# Nanobody mutations at the surface of GAR1

The target was H/ACA ribonucleoprotein complex subunit GAR1 from Halobacteriales.

Target sequence: MKRAGDVVRSAQGLAIVRCPDDDHPDIGAEVVDERLTDVGRVVDVFGPVSKPYLAVTPDDATPAELLGAKLYVR

Starting nanobody, numbered sequentially along the chain: QVQLVETGGGLVQPGGSLRLSCTASGFPFDKGFMNWVRQAPGKGLEWLSSIIEEGSAILYADSVKGRFTISRDNAKNTLYLQMNSLQPDDTAVYFCAKYLVSSSGRPHWYWGQGTQVTVSS

Backbone model:
């Protein structure tokens, strides 16, 4: 599975993920954690073109609970 | 038919202030993040700030944190960048930007024409 990035911030209902490079998942991609547990879905892309941020809406967890998590594209 | 138009640039002295505006059309302005980026002469694009429609989700690049303030007015489809304490190395063309899925289904970045900011004594 491809690395989506790390959760670096929480923002009102969203987990903000920093991508490692410009090969980011698209809007609509499902993401999982290291244990392959469903986390949520990419709803936006923003920030630097070379290492963008993703906005992920979590399925169950609060965004703050995801801080520091490593996420992968399902 | 996505259109972004930046205005408000100009010549300002070091330490001065400017407020940039970006008027948007052709997409749901109240959805997702809007972005400010800039390009200094001879350099690549530098992301500055992003804001989501829900207000308090705001991010800044370290180079502008504390000096620049992003805001939006959804009723006017307008994004703002208040720039304070401007220095010569803030000289650049400033763009607003949006990542969108086009009518063809392919996502990509949309940019305005930019507005020039020049900081010089």
């Amino acid at each position: 599975m491809k690395r989506a990035g790390d959760v670096v911030r929480s923002a009102q209902g969203l987990a903000i993920v920093r991508c490692p490079d410009d090969d980011h998942p698209d809007i609509g991609a499902e993401v999982v954690d290291e244990r392959l547990t469903d986390v949520g879905r990419v709803v936006d892309v923003f920030g630097p073109v070379s290492k963008p941020y993703l906005a992920v809406t979590p399925d169950d967890a609060t965004p703050a609970e995801l801080l520091g998590a490593k996420l992968y594209v399902r | 038919q996505v259109q972004l138009v930046e205005t408000g640039g100009g010549l300002v002295q070091p330490g001065g202030s400017l407020r940039l505006s970006c008027t948007a059309s052709g997409f749901p302005f109240d959805k997702g993040f809007m972005n400010w980026v800039r390009q200094a002469p001879g350099k690549g694009l530098e992301w500055l700030s992003s804001i989501i429609e829900e207000g308090s989700a705001i991010l800044y690049a370290d180079s502008v944190k504390g000096r620049f303030t992003i805001s939006r007015d959804n009723a006017k489809n307008t994004l703002y960048l208040q720039m304070n304490s401007l220095q010569p190395d803030d000289t650049a063309v400033y763009f607003c930007a949006k990542y969108l899925v086009s009518s063809s289904g392919r996502p990509h970045w949309y940019w305005g024409q930019g507005t020039q900011v020049t900081v010089s004594s």

All structures and outcomes described here were predicted by a structural model and, though plausible, were not checked by experiment.

## CDR2 and its surroundings

The first candidate, E53S+E54D, replaced two CDR2 glutamates that had no consistent contact with the target. It was a better predicted binder and became the baseline, the design on which further mutations were made. S53 hydrogen-bonded to target Q12, while D54 lay against Q12 and formed a backbone hydrogen bond with it. The shorter side chains probably let the loop settle around this glutamine, though neither mutation was tested alone.

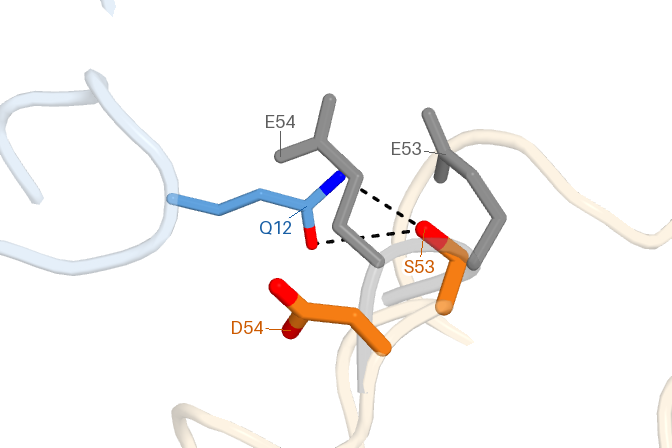
E53S+E54D is shown beside target Q12, with old side chains in gray, new ones in orange and target residues in blue. Dashes in these pictures mark polar contacts in a single prediction; some don't hold up in repeat predictions, and the text doesn't count them.

N35G+D54Y altered the aspartate beside target Q12 and a CDR1 asparagine that hydrogen-bonded to the backbone of target G47. Computed binding went down sharply, and the pair was discarded. The model could not place this nanobody reliably, so there were no contacts to explain the loss.

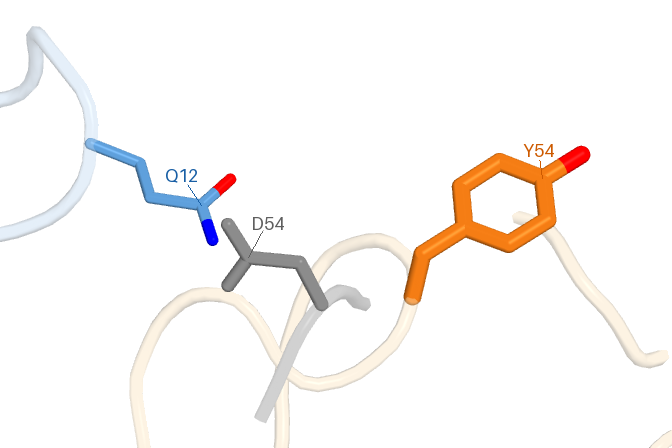
D54Y is shown beside target Q12.

D54T+A57I changed the same aspartate along with an alanine that only grazed target R9 and A11. Predicted binding was essentially unchanged, and the baseline stayed. I57 rested against target A11 and I16, but T54 scarcely reached Q12 and binder S53 lost its hydrogen bond. A nonpolar gain may have offset a polar loss.

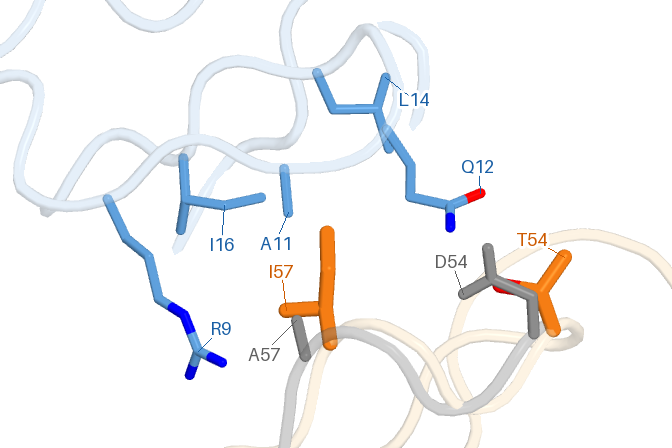
D54T+A57I is shown with target R9, A11, Q12, L14 and I16.

In I58L+Y99F, the original isoleucine made a backbone hydrogen bond to target R9, and the CDR3 tyrosine lay against target H24, I27 and V45 while hydrogen-bonding to D26. This candidate came out behind in the prediction. F99 kept the packing, but both hydrogen bonds disappeared, and either loss could have mattered.

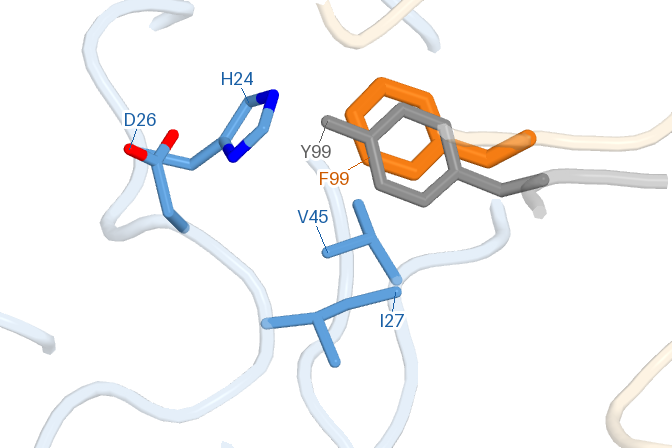
Y99F is shown among target H24, D26, I27 and V45.

S53R exchanged the serine bonded to target Q12 for a long, charged residue. Predicted binding was reduced. The arginine only brushed Q12, suggesting that a short side chain placed its polar group more suitably.

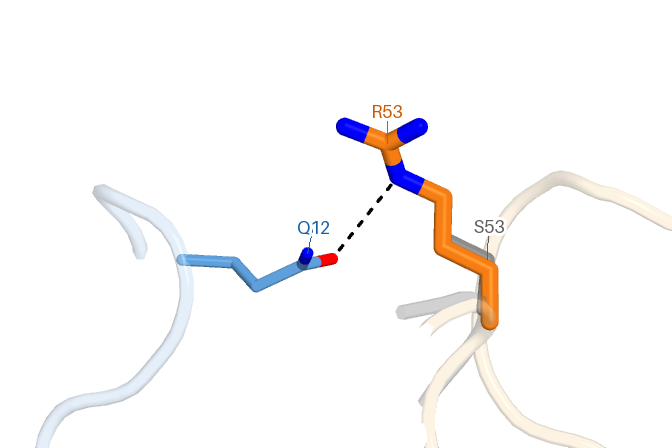
S53R is shown next to target Q12.

A57L enlarged the alanine that had lightly touched target R9 and A11. It was superior by the score and joined the baseline. Leucine reached target R9, A11 and I16, and covering this largely nonpolar strand surface apparently outweighed the loss of binder I58's backbone hydrogen bond.

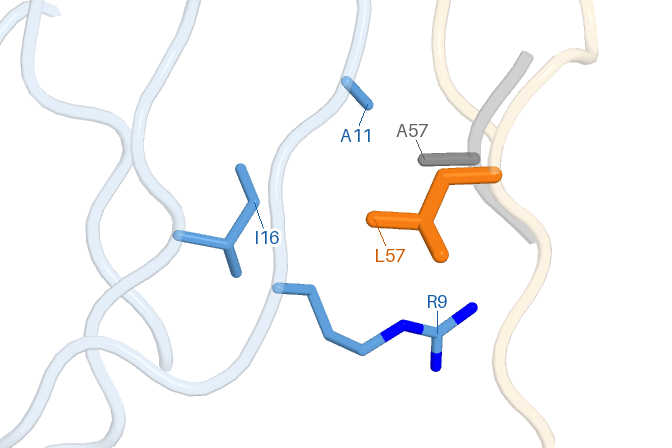
A57L is shown with target R9, A11 and I16.

## CDR3 at target D26 and I27

V101I+P107Q changed a valine in contact with target I27 and a proline resting on target D26. Computed binding went up, and both mutations were carried forward. I101 still touched I27, while Q107 lay against both target residues and hydrogen-bonded to the I27 backbone. Binder W109 also gained contact with target V49, although Y99 lost its bond to D26. The glutamine's new bond was a plausible contributor, but its effect was not separated from that of I101.

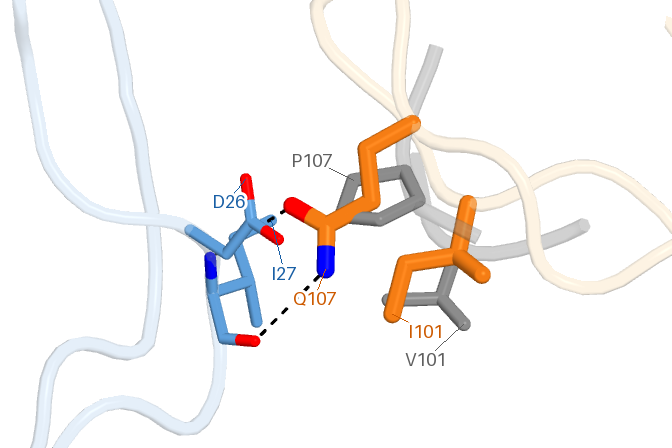
V101I+P107Q is shown against target D26 and I27.

## CDR2 along target A11 to I16

I52A trimmed an isoleucine that sat against target A11 and Q12. It came out ahead in the prediction and was kept. Alanine hardly touched Q12, but binder D54 gained a hydrogen bond to it. Removing bulk probably gave the neighboring polar residues a better approach.

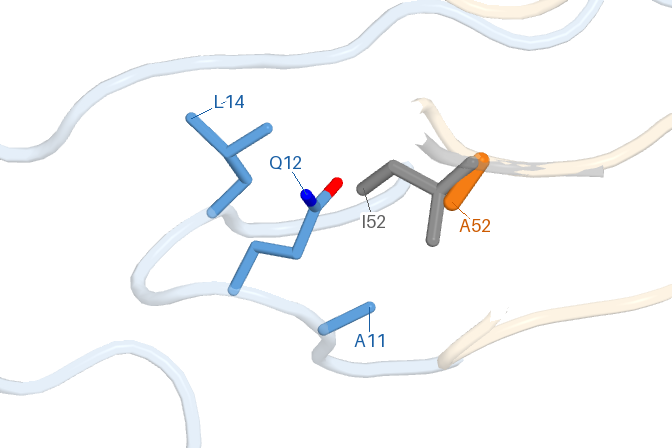
I52A is shown near target A11, Q12 and L14.

A52L put a large side chain in place of that alanine at the edge of target Q12. The result was a poorer predicted binder. Leucine reached target L14, but binder S53 lost its bond to Q12, again suggesting that bulk here disturbed the loop's polar contacts.

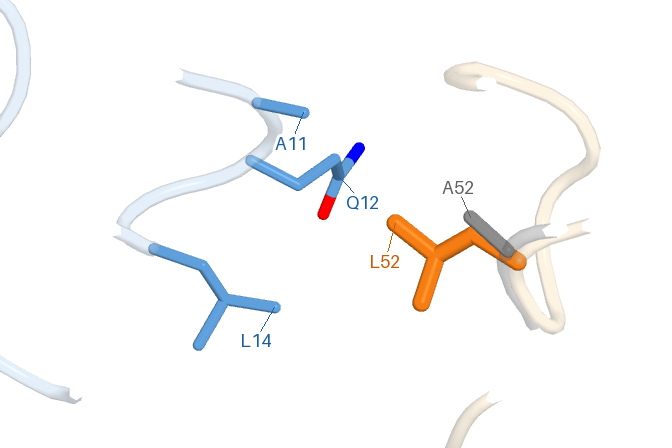
A52L is shown near target A11, Q12 and L14.

L57I+Q107F replaced the leucine on target A11 and I16 and the glutamine bonded to the target I27 backbone. The pair was inferior by the score. Both new residues kept the packing, and I57 added target L14, but phenylalanine could not form the hydrogen bond. Binder S53 and D54 also lost their bonds to Q12, so polar losses in either loop may have been responsible.

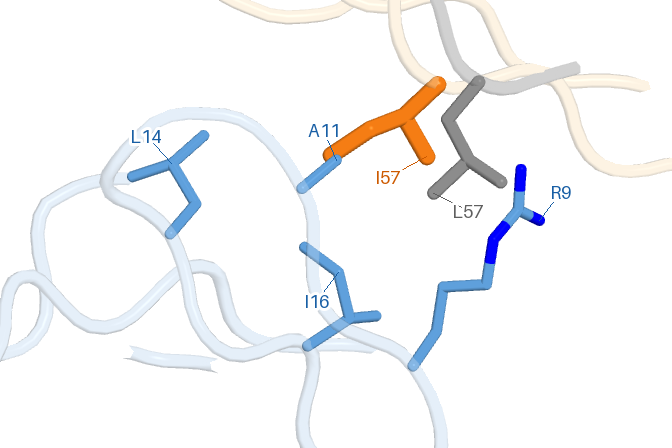
L57I is shown with target R9, A11, L14 and I16.

## In and around the target strand from D44 to F46

Y99W placed a larger ring where tyrosine met target H24, I27 and V45. Computed binding stayed about level, and tyrosine was retained. Tryptophan touched the same residues, so the site seemed to accept the extra size without benefiting from it.

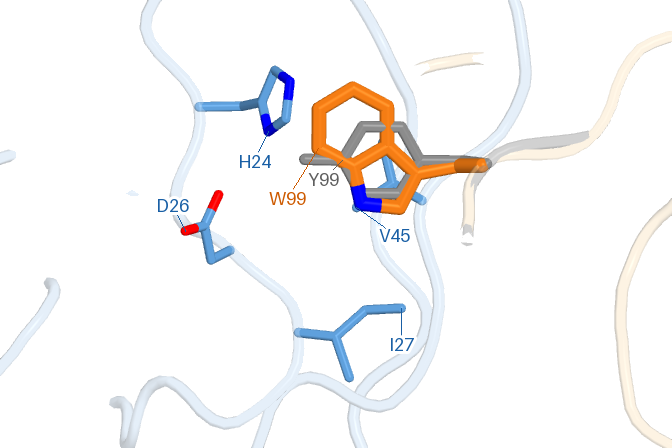
Y99W is shown among target H24, D26, I27 and V45.

F33G+S53G removed a CDR1 ring lying on target I16 and F46, together with the hydroxyl bonded to target Q12. Predicted binding was greatly reduced. G33 kept only its backbone hydrogen bond to target D44, and G53 made no lasting contact. Lost packing, the missing bond and glycine's flexibility could all have contributed.

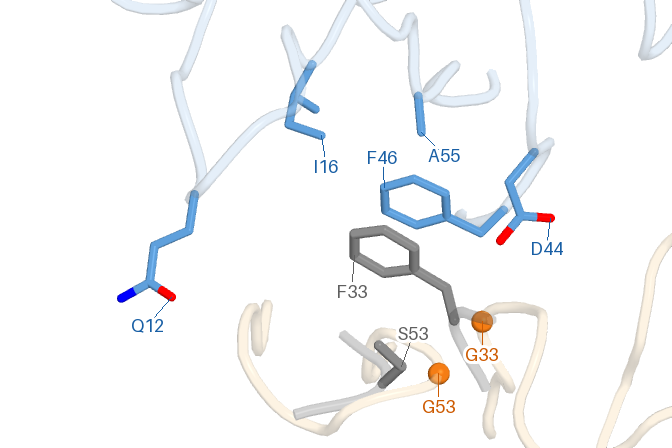
F33G+S53G is shown with target Q12, I16, D44, F46 and A55.

S56T+L57F changed a serine that skimmed target A11 and Q12 and the leucine on A11 and I16. The candidate roughly tied in the prediction and was not adopted. T56 remained peripheral, while F57 kept leucine's contacts and added target R9. Leucine may already have covered the useful surface.

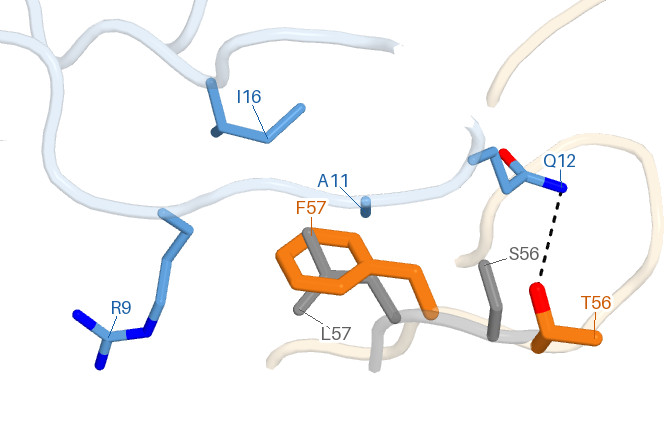
S56T+L57F is shown with target R9, A11, Q12 and I16.

A52L+I101L altered the alanine near target Q12 and the isoleucine against target I27. Computed binding went down. L52 again met target L14 as binder S53 lost its hydrogen bond, and L101 had no steady partner. Because A52L was unfavorable alone, the cost of I101L remained uncertain.

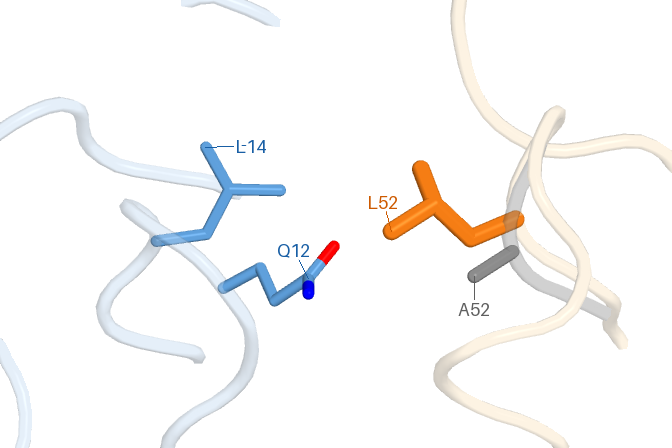
A52L is shown beside target Q12 and L14.

N35M replaced the asparagine that touched target F46 and hydrogen-bonded to the G47 backbone. This was a poorer predicted binder. Methionine lay against both residues without making the bond, which suggested that nonpolar contact could not substitute for a well-placed amide.

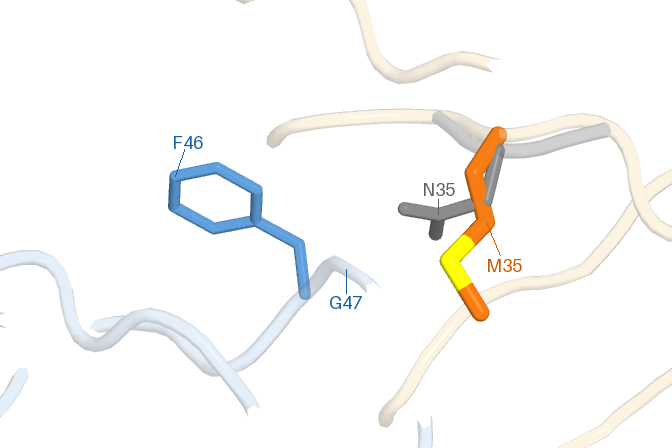
N35M is shown with target F46 and G47.

G32H+Y99S changed a CDR1 glycine just within reach of target D44 and the tyrosine on target H24, I27 and V45. It came out far behind in the prediction. No dependable binding arrangement emerged, leaving the cause unresolved between the two mutations.

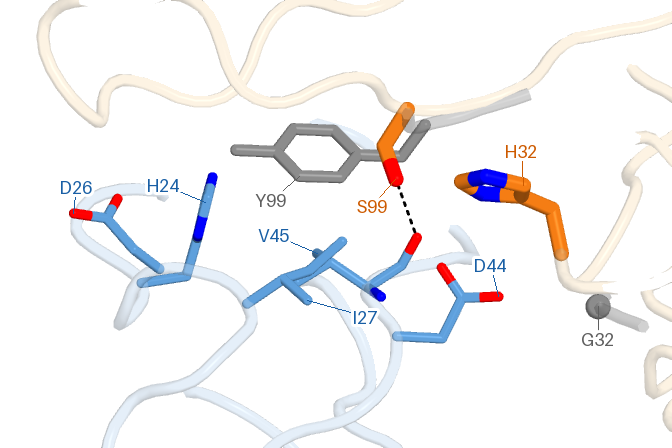
G32H+Y99S is shown with target H24, D26, I27, D44 and V45.

N35H+S53T altered the residues bonded to the target G47 backbone and to target Q12, respectively. It was markedly inferior by the score. T53 kept its bond, but H35 bonded to target D44 instead of G47, and the nanobody shifted. D44 lost both its backbone hydrogen bond with binder F33 and its salt bridge with binder K98. The rearrangement probably cost more than the new contacts supplied.

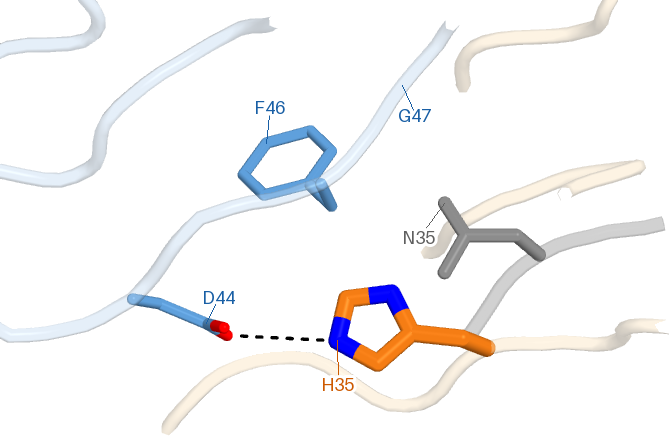
N35H is shown with target D44, F46 and G47.

## The patch of target H24, I27 and V45

Y99H put a smaller, more polar ring in place of the tyrosine spanning these three residues. Predicted binding was reduced. Histidine retained only target V45, apparently lacking the reach to cover the whole patch.

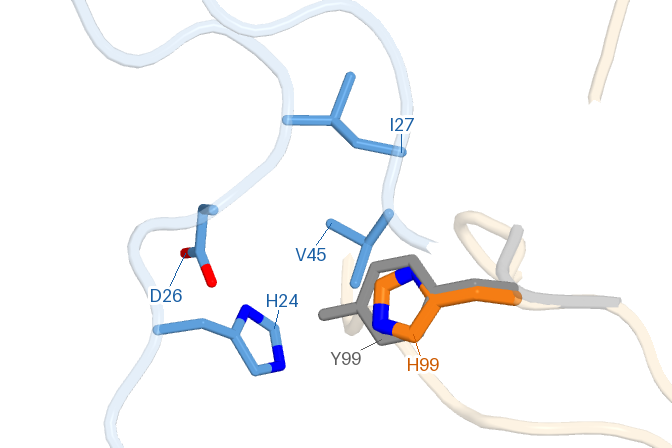
Y99H is shown among target H24, D26, I27 and V45.

L57F+Y99K changed that same tyrosine and the leucine on target A11 and I16. Computed binding fell steeply. F57 added target R9 and F46, while K99 hydrogen-bonded to H24 and touched V45 but missed I27. Binder F33 also lost target I16, and binder W109 lost V49. Since L57F had been tolerated alongside S56T, replacing the ring with a flexible, charged chain was the likelier cause, though it was not isolated.

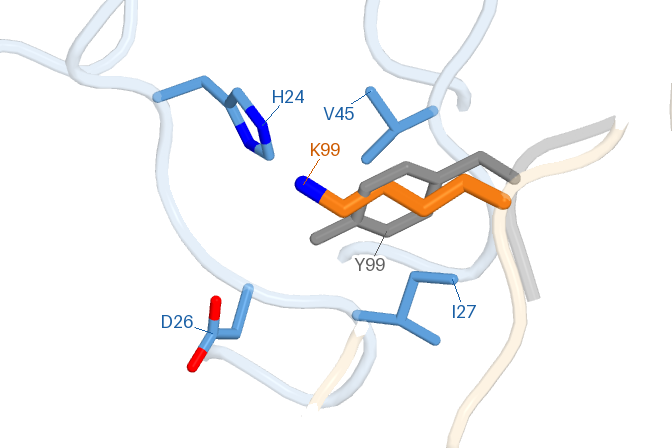
Y99K is shown among target H24, D26, I27 and V45.

## The whole interface

The best design carried I52A+E53S+E54D+A57L+V101I+P107Q and was a far better predicted binder than the start, with a confidently modelled interface.

Final sequence: QVQLVETGGGLVQPGGSLRLSCTASGFPFDKGFMNWVRQAPGKGLEWLSSIASDGSLILYADSVKGRFTISRDNAKNTLYLQMNSLQPDDTAVYFCAKYLISSSGRQHWYWGQGTQVTVSS

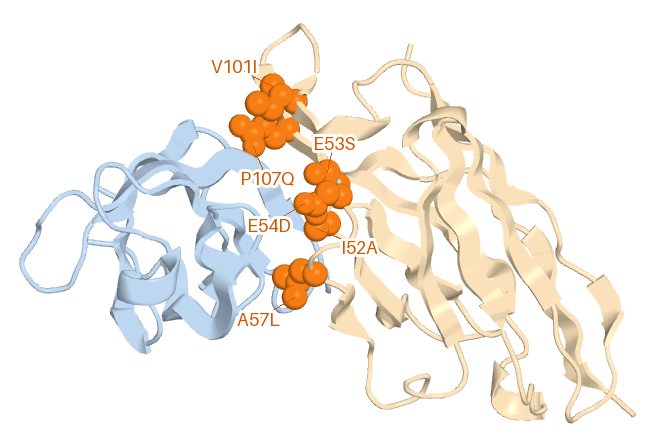
The final complex is shown with the target in pale blue, the binder in pale orange and side chains that differ from the start as orange spheres.

The predictions favored an aromatic core, with binder F33 on target I16 and F46 and a large ring, tyrosine or tryptophan, at position 99 across target H24, I27 and V45. Binder W47, W109 and the K98 salt bridge also engaged the target stretch from D44 to V49, but were never varied. Nearby, leucine at binder position 57 suited target A11 and I16, and phenylalanine appeared tolerable.

Around this core, the model favored polar side chains that fitted their partners: binder N35 at the target G47 backbone, the short S53 and D54 at target Q12, and Q107, introduced with I101, at the target I27 backbone. A small residue at position 52 seemed to make room for the Q12 contacts. The predictions argued against bulk at 52, long side chains at 53, small or charged residues at 99, and trading these hydrogen bonds for extra nonpolar contact.